# Antibody mutations against the BRCT domain of *Mycobacterium leprae* DNA ligase, one design at a time

The target is the BRCT domain of DNA ligase from *Mycobacterium leprae*.

Target sequence: SVLPTCEGLTIVVTGSLAGFSRDDAKEAIVARGGKVAGSVSKKIAYVVVGDLPGYKYDKAVELGVPILNEDGFRLLLEQGPPVQQVVD

Starting antibody Fv, heavy chain (HC) then light chain (LC), each numbered sequentially: VH: EVQLQQSGAELVKPGASVKLSCTASGFTDDKFYMHWVKQRPEQGLEWIGRIDTEDMDTKYDPKFQGKATITADTSSNTAYLQLSSLTSEDTAVYYCARSYPMQYWGQGTTLTVSS VL: DIVLTQSQKFMSTSVGDRVSVTCKASQNVGGNLAWYQQKPGQSPKALIYSASLRYSGVPDRFTGSGSGTDFTLTISNVQSEDLAEYFCQQARSGIRTFGGGTKLEIK

All structures here are computed models, and every effect on binding is a computed interface score, not an experimental measurement.

## HC D29S, HC Y100D, LC N32L

Predicted binding to the target after HC D29S, HC Y100D and LC N32L: much reduced, tentatively. In the starting design, D29 in CDR-H1 hydrogen-bonds to the backbone of the target's Y55. Y100 in CDR-H3 lies against the target's L52, P53 and Y57, and its backbone hydrogen-bonds to D58. LC N32 in CDR-L1 only grazes V61. The model can't place the mutated interface reliably, so there are no new contacts to read. A likely contributor is Y100D, which puts a small charged group where an aromatic ring met a largely nonpolar patch, but the three mutations aren't separated. The starting design stays the running best.

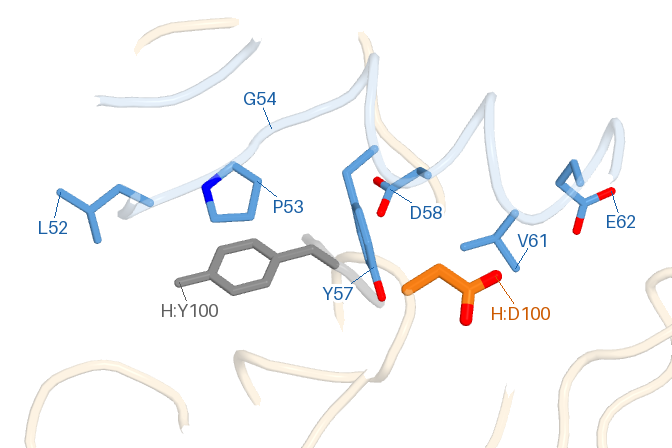
HC Y100D near the target's L52, P53, Y57 and D58, with the old side chain in gray, the new one in orange and target residues in blue. These views use one predicted model apiece and draw its polar contacts as dashes; the text counts only contacts that most of the models share.

## LC G30Q

Binding by the LC G30Q variant is predicted to resemble that of the running best. Position 30 is in CDR-L1, and neither the glycine nor the longer, polar glutamine holds a steady contact with the target. That probably explains why so large a change in size matters so little. The mutation is not carried forward.

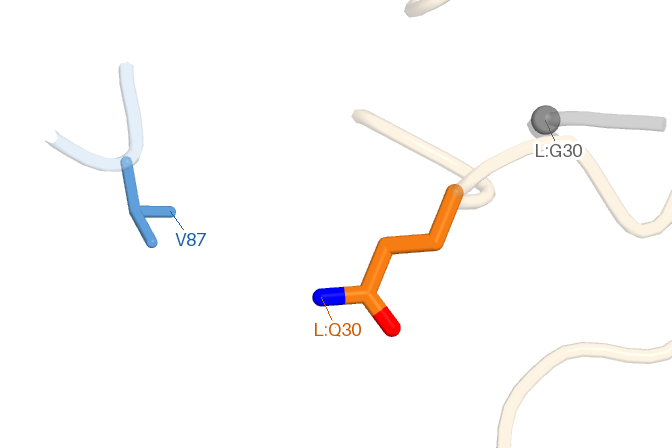
LC G30Q, with the target's V87 drawn.

## HC P101G

In the HC P101G variant, recognition of the target is predicted to be better. This CDR-H3 proline makes only slight contact with the target's D58, while glycine's backbone hydrogen-bonds to it. Glycine is smaller and more flexible than proline, which may let the loop settle into that bond. Next door, Y100 also gains contact with the target's G54. There are losses too: HC Y33 no longer touches the target's K59, and HC E54 gives up its salt bridge to that lysine. P101G is the only mutation here, so the gain belongs to it, and it joins the running best.

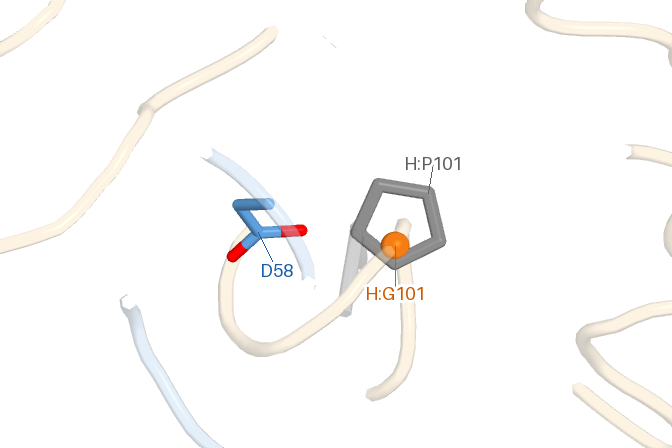
HC P101G beside the target's D58.

## HC R50K, LC N28D, LC G94A

Predicted binding to the target after HC R50K, LC N28D and LC G94A: unchanged, tentatively. In CDR-H2, K50 keeps both the packing and the salt bridge that R50 makes with the target's E62, as expected when one positive charge replaces another. LC N28, in CDR-L1, has no steady contact before or after. In CDR-L3, G94 loses its backbone-to-backbone hydrogen bond with V61, and A94 just brushes E62. HC K59 also loses its salt bridge to E62. The model seems to tolerate these losses, at least in this combination. The running best is kept.

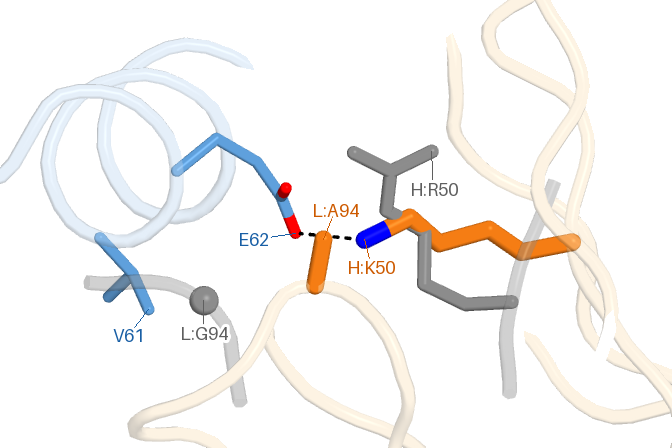
HC R50K and LC G94A near the target's V61 and E62.

## LC L53F

Binding by the LC L53F variant is predicted to resemble that of the running best. L53 in CDR-L2 lightly touches the target's V49 and N69; F53 packs more firmly, against L68 and N69. A larger aromatic ring offers more surface to a neighbor like L68, but here the added contact doesn't shift the prediction. The mutation isn't kept at this point.

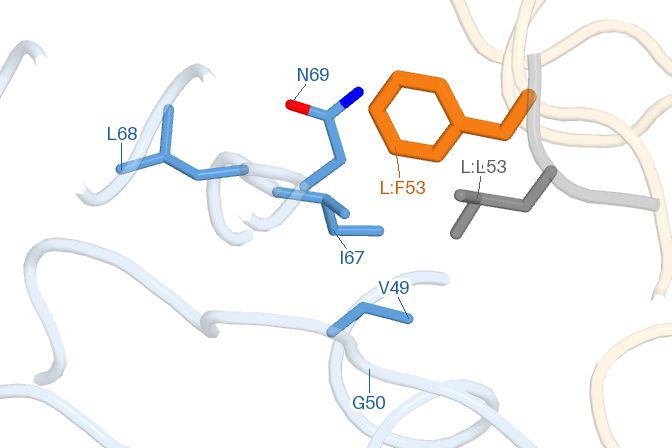
LC L53F near the target's V49, L68 and N69.

## LC S93T

In the LC S93T variant, recognition of the target is predicted to be intact. S93 in CDR-L3 has only glancing contact with the target's V61 and E62, and T93 has no steady contact at all. Little was at stake, which may be why little changes. The running best keeps S93.

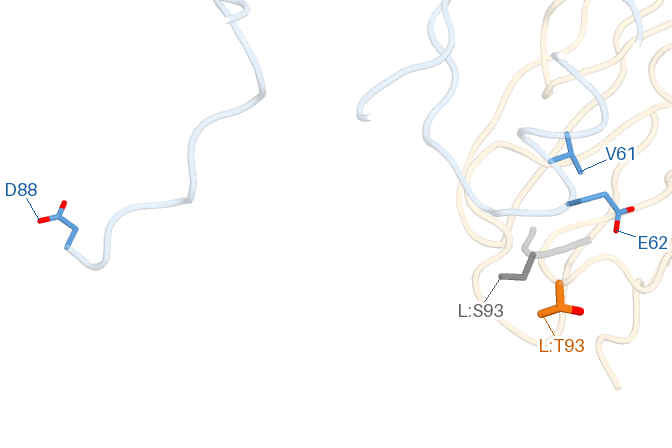
LC S93T near the target's V61 and E62.

## LC S93L

Predicted binding to the target after LC S93L: improved, tentatively. At the same CDR-L3 position, leucine reaches V61, E62, L63 and G64, though still lightly. Its larger, nonpolar side chain probably suits V61 and L63 better than serine does. The gain comes even though the backbone of HC Y100 loses its hydrogen bond to D58. This is again a single mutation, and S93L joins P101G in the running best.

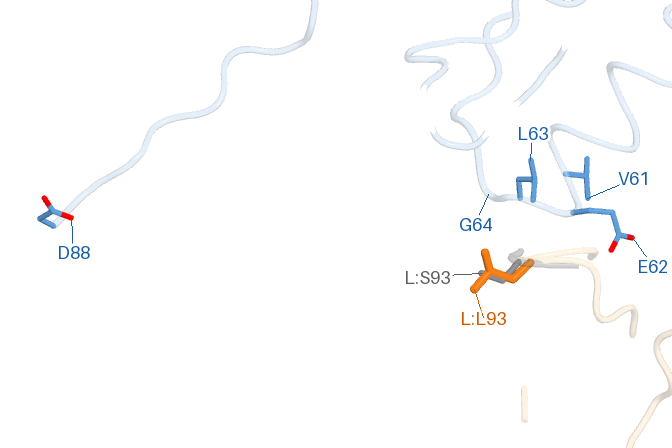
LC S93L near the target's V61, E62, L63 and G64.

## HC F32Y, HC E54Y, HC Y100R, LC R96P

Binding by the HC F32Y, HC E54Y, HC Y100R, LC R96P variant is predicted to trail that of the running best by a wide margin. In CDR-H1, position 32 grazes the target's Y55 either way. In CDR-H2, E54 hydrogen-bonds to Y55 and packs against it; Y54 only skims it. In CDR-H3, R100 touches P53 and Y57 but gives up L52 and G54. In CDR-L3, P96 cannot replace R96's salt bridge with E62, since proline carries no charge. New hydrogen bonds from HC Y33 to E62 and LC S50 to Y57 don't make up the difference. The damage can't be assigned to one mutation, and none is kept.

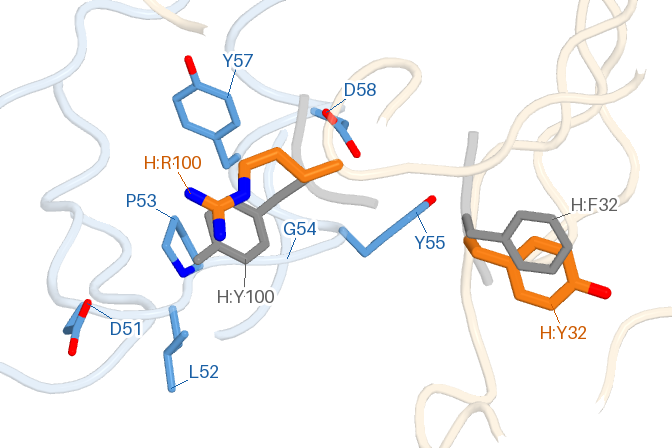
HC Y100R and HC F32Y near the target's L52, P53, Y55 and Y57.

## HC F32Y, HC D52M, LC L93S

In the HC F32Y, HC D52M, LC L93S variant, recognition of the target is predicted to be poorer. D52 in CDR-H2 hydrogen-bonds to the target's Y55, packs on it and forms a salt bridge with K59. M52 keeps only the packing, and uncharged methionine can't pair with a lysine, a plausible part of the loss. HC Y32 loses its slight touch on Y55, and LC S93 reaches only V61. Because L93S undoes an earlier gain, D52M can't take all the blame. The running best stands.

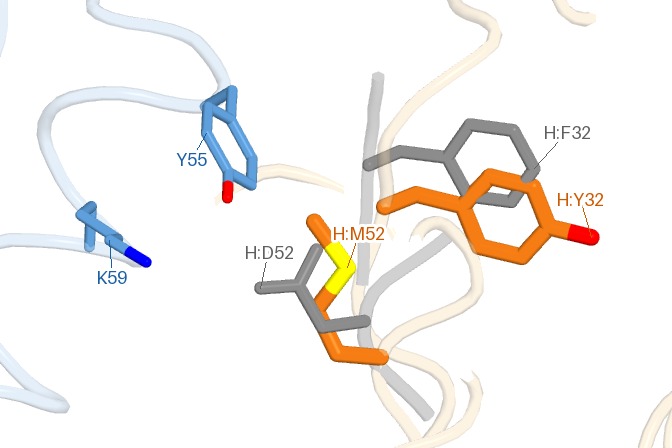
HC D52M and HC F32Y near the target's Y55 and K59.

## HC D52E, HC Y100P, HC G101A, LC L93S

Predicted binding to the target after HC D52E, HC Y100P, HC G101A and LC L93S: much reduced, tentatively. E52 keeps the hydrogen bond and packing with the target's Y55 but loses the salt bridge to K59, despite having the same charge as aspartate. P100 still meets P53 and G54 but not L52, and it has no aromatic ring to offer. A101 keeps the backbone hydrogen bond to D58 and even adds contact with Y57. LC S93 loses steady contact. The missing ring at position 100 may contribute, but the mutations came together. All four are dropped.

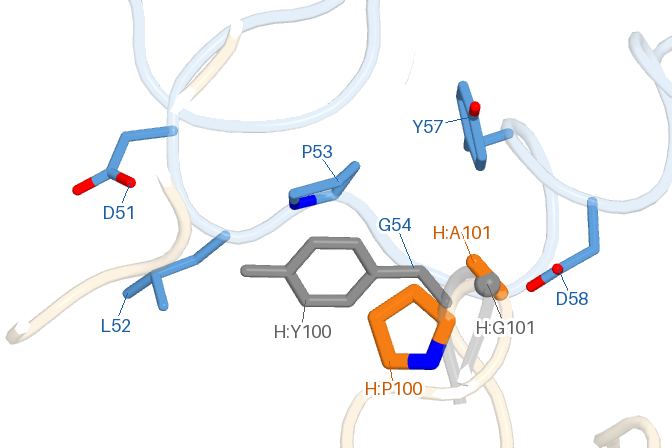
HC Y100P and HC G101A near the target's L52, P53, Y57 and D58.

## HC K31I, HC Y33M, HC Y100F, HC G101H

Binding by the HC K31I, HC Y33M, HC Y100F, HC G101H variant is predicted to fall far behind that of the running best. Before the change, K31 and Y33 in CDR-H1 both pack against the target's Y55, with Y33 also reaching D58 and E62. Y100 covers L52, P53 and G54, and the backbone of G101 bonds to D58. The model offers no trustworthy placement for the new side chains, so the contacts don't show which mutation does the harm. The running best is unchanged.

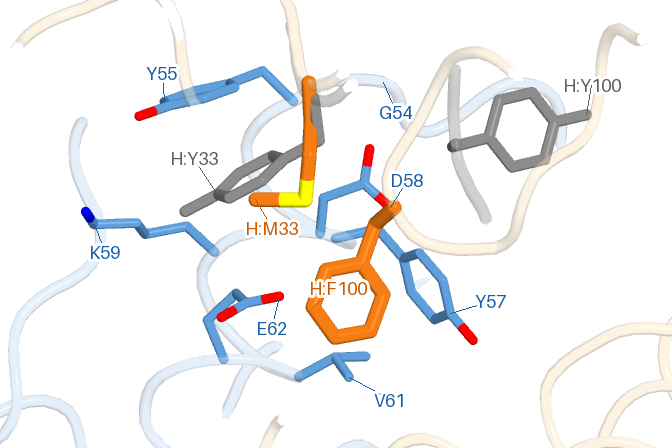
HC Y100F and HC Y33M, laid onto the earlier design's pose, near the target's Y55, Y57, D58 and E62.

## LC A91S

In the LC A91S variant, recognition of the target is predicted to be intact. Alanine and serine at this CDR-L3 position both just graze the target's V61. They are close in size, so a neutral result is unsurprising. The mutation is not adopted here.

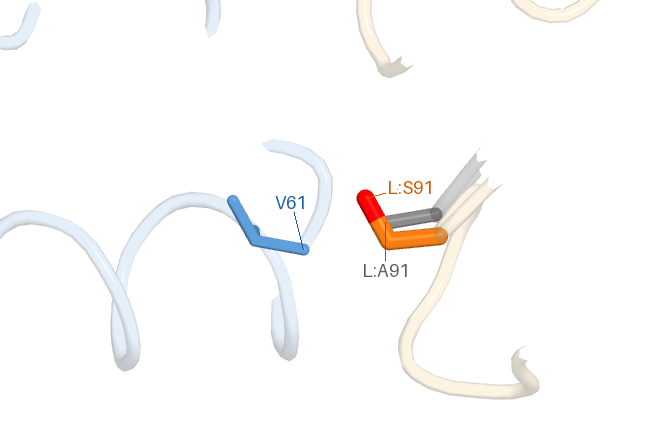
LC A91S near the target's V61.

## LC L53I, LC S56G, LC G94L

Predicted binding to the target after LC L53I, LC S56G and LC G94L: reduced, tentatively. L53 packs on the target's V49 and N69, but I53 holds neither steadily. G56, also in CDR-L2, loses a slight touch on L52. L94 gains packing on E62, a poor match for a nonpolar side chain. Elsewhere, HC K59 loses its salt bridge to E62, and LC Y49 loses its contacts with G50 and P53. The three mutations can't be told apart, and the running best stays.

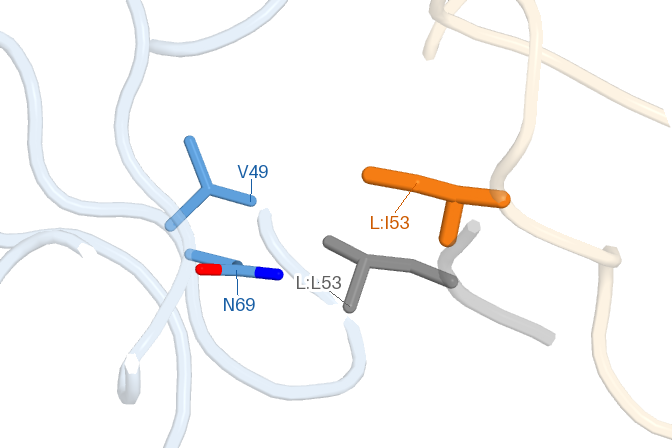
LC L53I near the target's V49 and N69.

## HC Y100F, LC G30N, LC L53F

Binding by the HC Y100F, LC G30N, LC L53F variant is predicted to resemble that of the running best. F100 stays against P53 and G54, trading L52 for Y57. Both residues are aromatic, which may be why the swap is tolerated. LC N30 makes no steady contact, and LC F53 packs on L68 and N69. LC Y49 loses its contacts with G50 and P53, while LC S50 gains a hydrogen bond to Y57. None of the three is carried forward from this design.

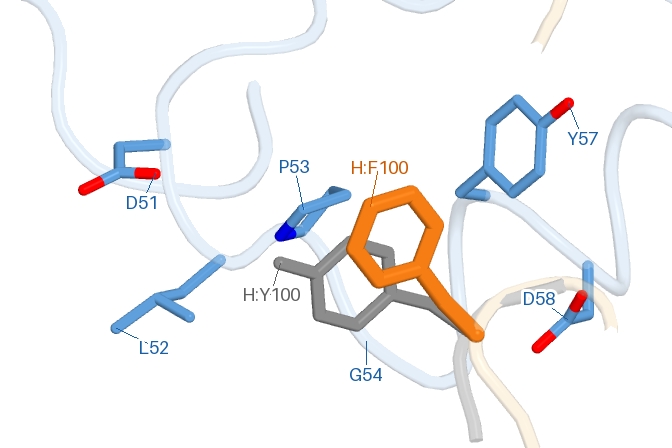
HC Y100F near the target's L52, P53, G54 and Y57.

## HC M34L, HC Y100F, LC L53F, LC A91S

In the HC M34L, HC Y100F, LC L53F, LC A91S variant, recognition of the target is predicted to be better. F100 packs on P53 and Y57, and this time its backbone also hydrogen-bonds to D58. LC F53 again meets L68 and N69, S91 still grazes V61, and HC L34 in CDR-H1 has no steady contact. LC Y49 picks up the target's V49 but loses G50 and P53. The recovered D58 bond may help. Still, Y100F and L53F were also in the previous, neutral design, and A91S was neutral alone, so the credit stays shared. All four mutations join the running best.

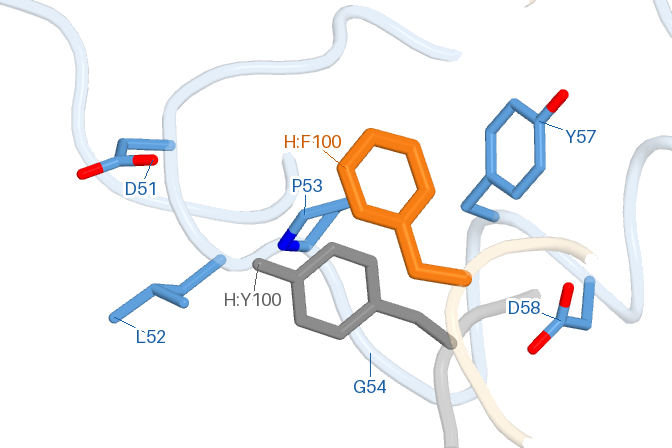
HC Y100F near the target's P53, Y57 and D58.

## HC Y33V, HC R50Y, HC Q103L

Predicted binding to the target after HC Y33V, HC R50Y and HC Q103L: improved, tentatively. The smaller V33 keeps Y55 and D58 but drops K59 and E62. Y50 packs on E62 where R50 formed a salt bridge, and position 103 in CDR-H3 has no steady contact either way. HC K59 and LC R96 also lose their salt bridges to E62, and HC D52 now sits close to that like-charged residue. On the other side, HC E54 regains its salt bridge with the target's K59. The contacts don't clearly explain a net gain. All three mutations are carried forward together.

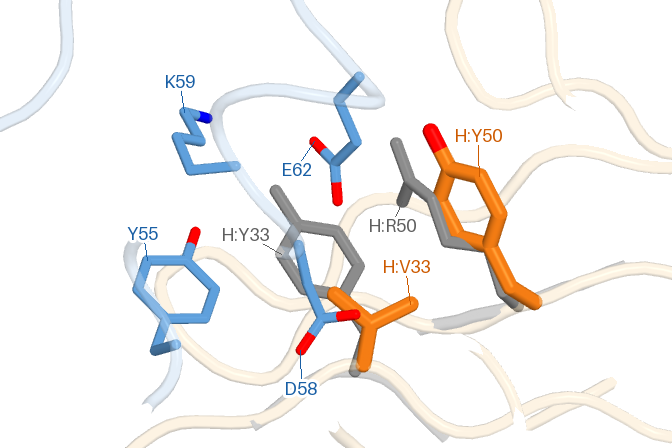
HC Y33V and HC R50Y near the target's Y55, D58, K59 and E62.

## HC D52E, HC E54Y, LC S91I, LC G94Y

Binding by the HC D52E, HC E54Y, LC S91I, LC G94Y variant is predicted to trail that of the running best by a wide margin. Beforehand, D52 and E54 each hydrogen-bond to the target's Y55 and form a salt bridge with K59. LC S91 grazes V61, and G94 shares a backbone-to-backbone hydrogen bond with it. No reliable pose emerges for the variant. E54Y removes a negative charge facing K59, which may contribute, but the four mutations aren't separated. None is kept.

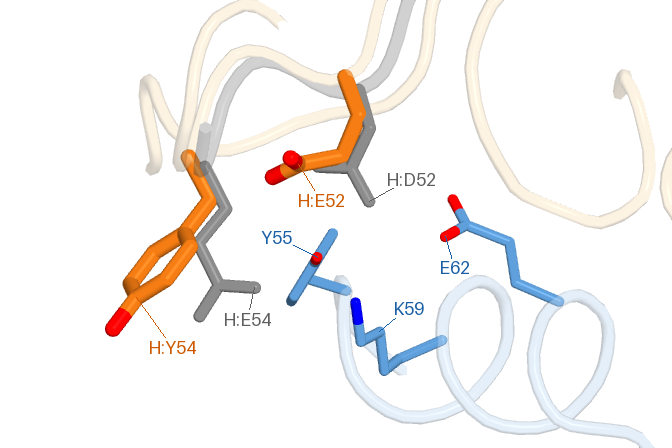
HC E54Y and HC D52E, laid onto the earlier design's pose, near the target's Y55, K59 and E62.

## The best design overall

The best design is the one that first carried HC Y33V, R50Y and Q103L. It also holds HC M34L, Y100F and P101G, plus LC L53F, A91S and S93L. It is predicted to bind far better than the starting design.

Final sequence, HC then LC: VH: EVQLQQSGAELVKPGASVKLSCTASGFTDDKFVLHWVKQRPEQGLEWIGYIDTEDMDTKYDPKFQGKATITADTSSNTAYLQLSSLTSEDTAVYYCARSFGMLYWGQGTTLTVSS VL: DIVLTQSQKFMSTSVGDRVSVTCKASQNVGGNLAWYQQKPGQSPKALIYSASFRYSGVPDRFTGSGSGTDFTLTISNVQSEDLAEYFCQQSRLGIRTFGGGTKLEIK

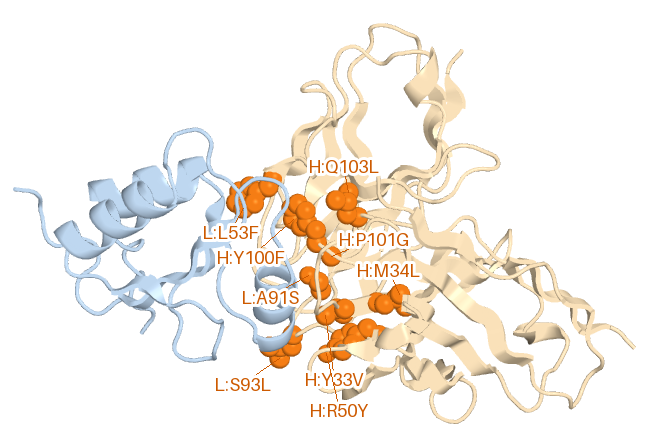
The whole final complex, with the target in pale blue, the binder in pale orange and the side chains that differ from the start as orange spheres.

## What this target wants from a binder

The predictions favor acids at HC 52 and 54, facing the target's Y55 and K59. D52M, D52E and E54Y appear only in designs that lose ground, though always with other mutations.

HC 100 favors an aromatic residue against P53 and Y57. Tyrosine and phenylalanine both appear in strong designs, while the designs with aspartate, arginine or proline there all fall far behind, again in combinations. Beside it, glycine at HC 101 is better supported: it beats proline on its own, and its backbone bonds to D58.

Around E62, the picture is looser. Lysine at HC 50 is tolerated, and tyrosine there does well alongside V33, so a salt bridge at that position doesn't look essential.

On the light chain, leucine at 93 has the clearest support, helping as a single mutation near V61 and L63. Position 53 accepts leucine or phenylalanine against the strand around L68 and N69; isoleucine appears only in a weaker design. Position 94 seems to prefer a small residue, since the designs with leucine or tyrosine there do worse, though neither was tested alone. LC 30 has no steady contact and tolerates change, so it offers little to gain.

What to avoid, then, is losing the acids facing K59, losing the aromatic ring at HC 100, or adding bulk at LC 94. The single-mutation results at HC 101 and LC 93 are the firmest of these lessons; the rest are worth testing one mutation at a time.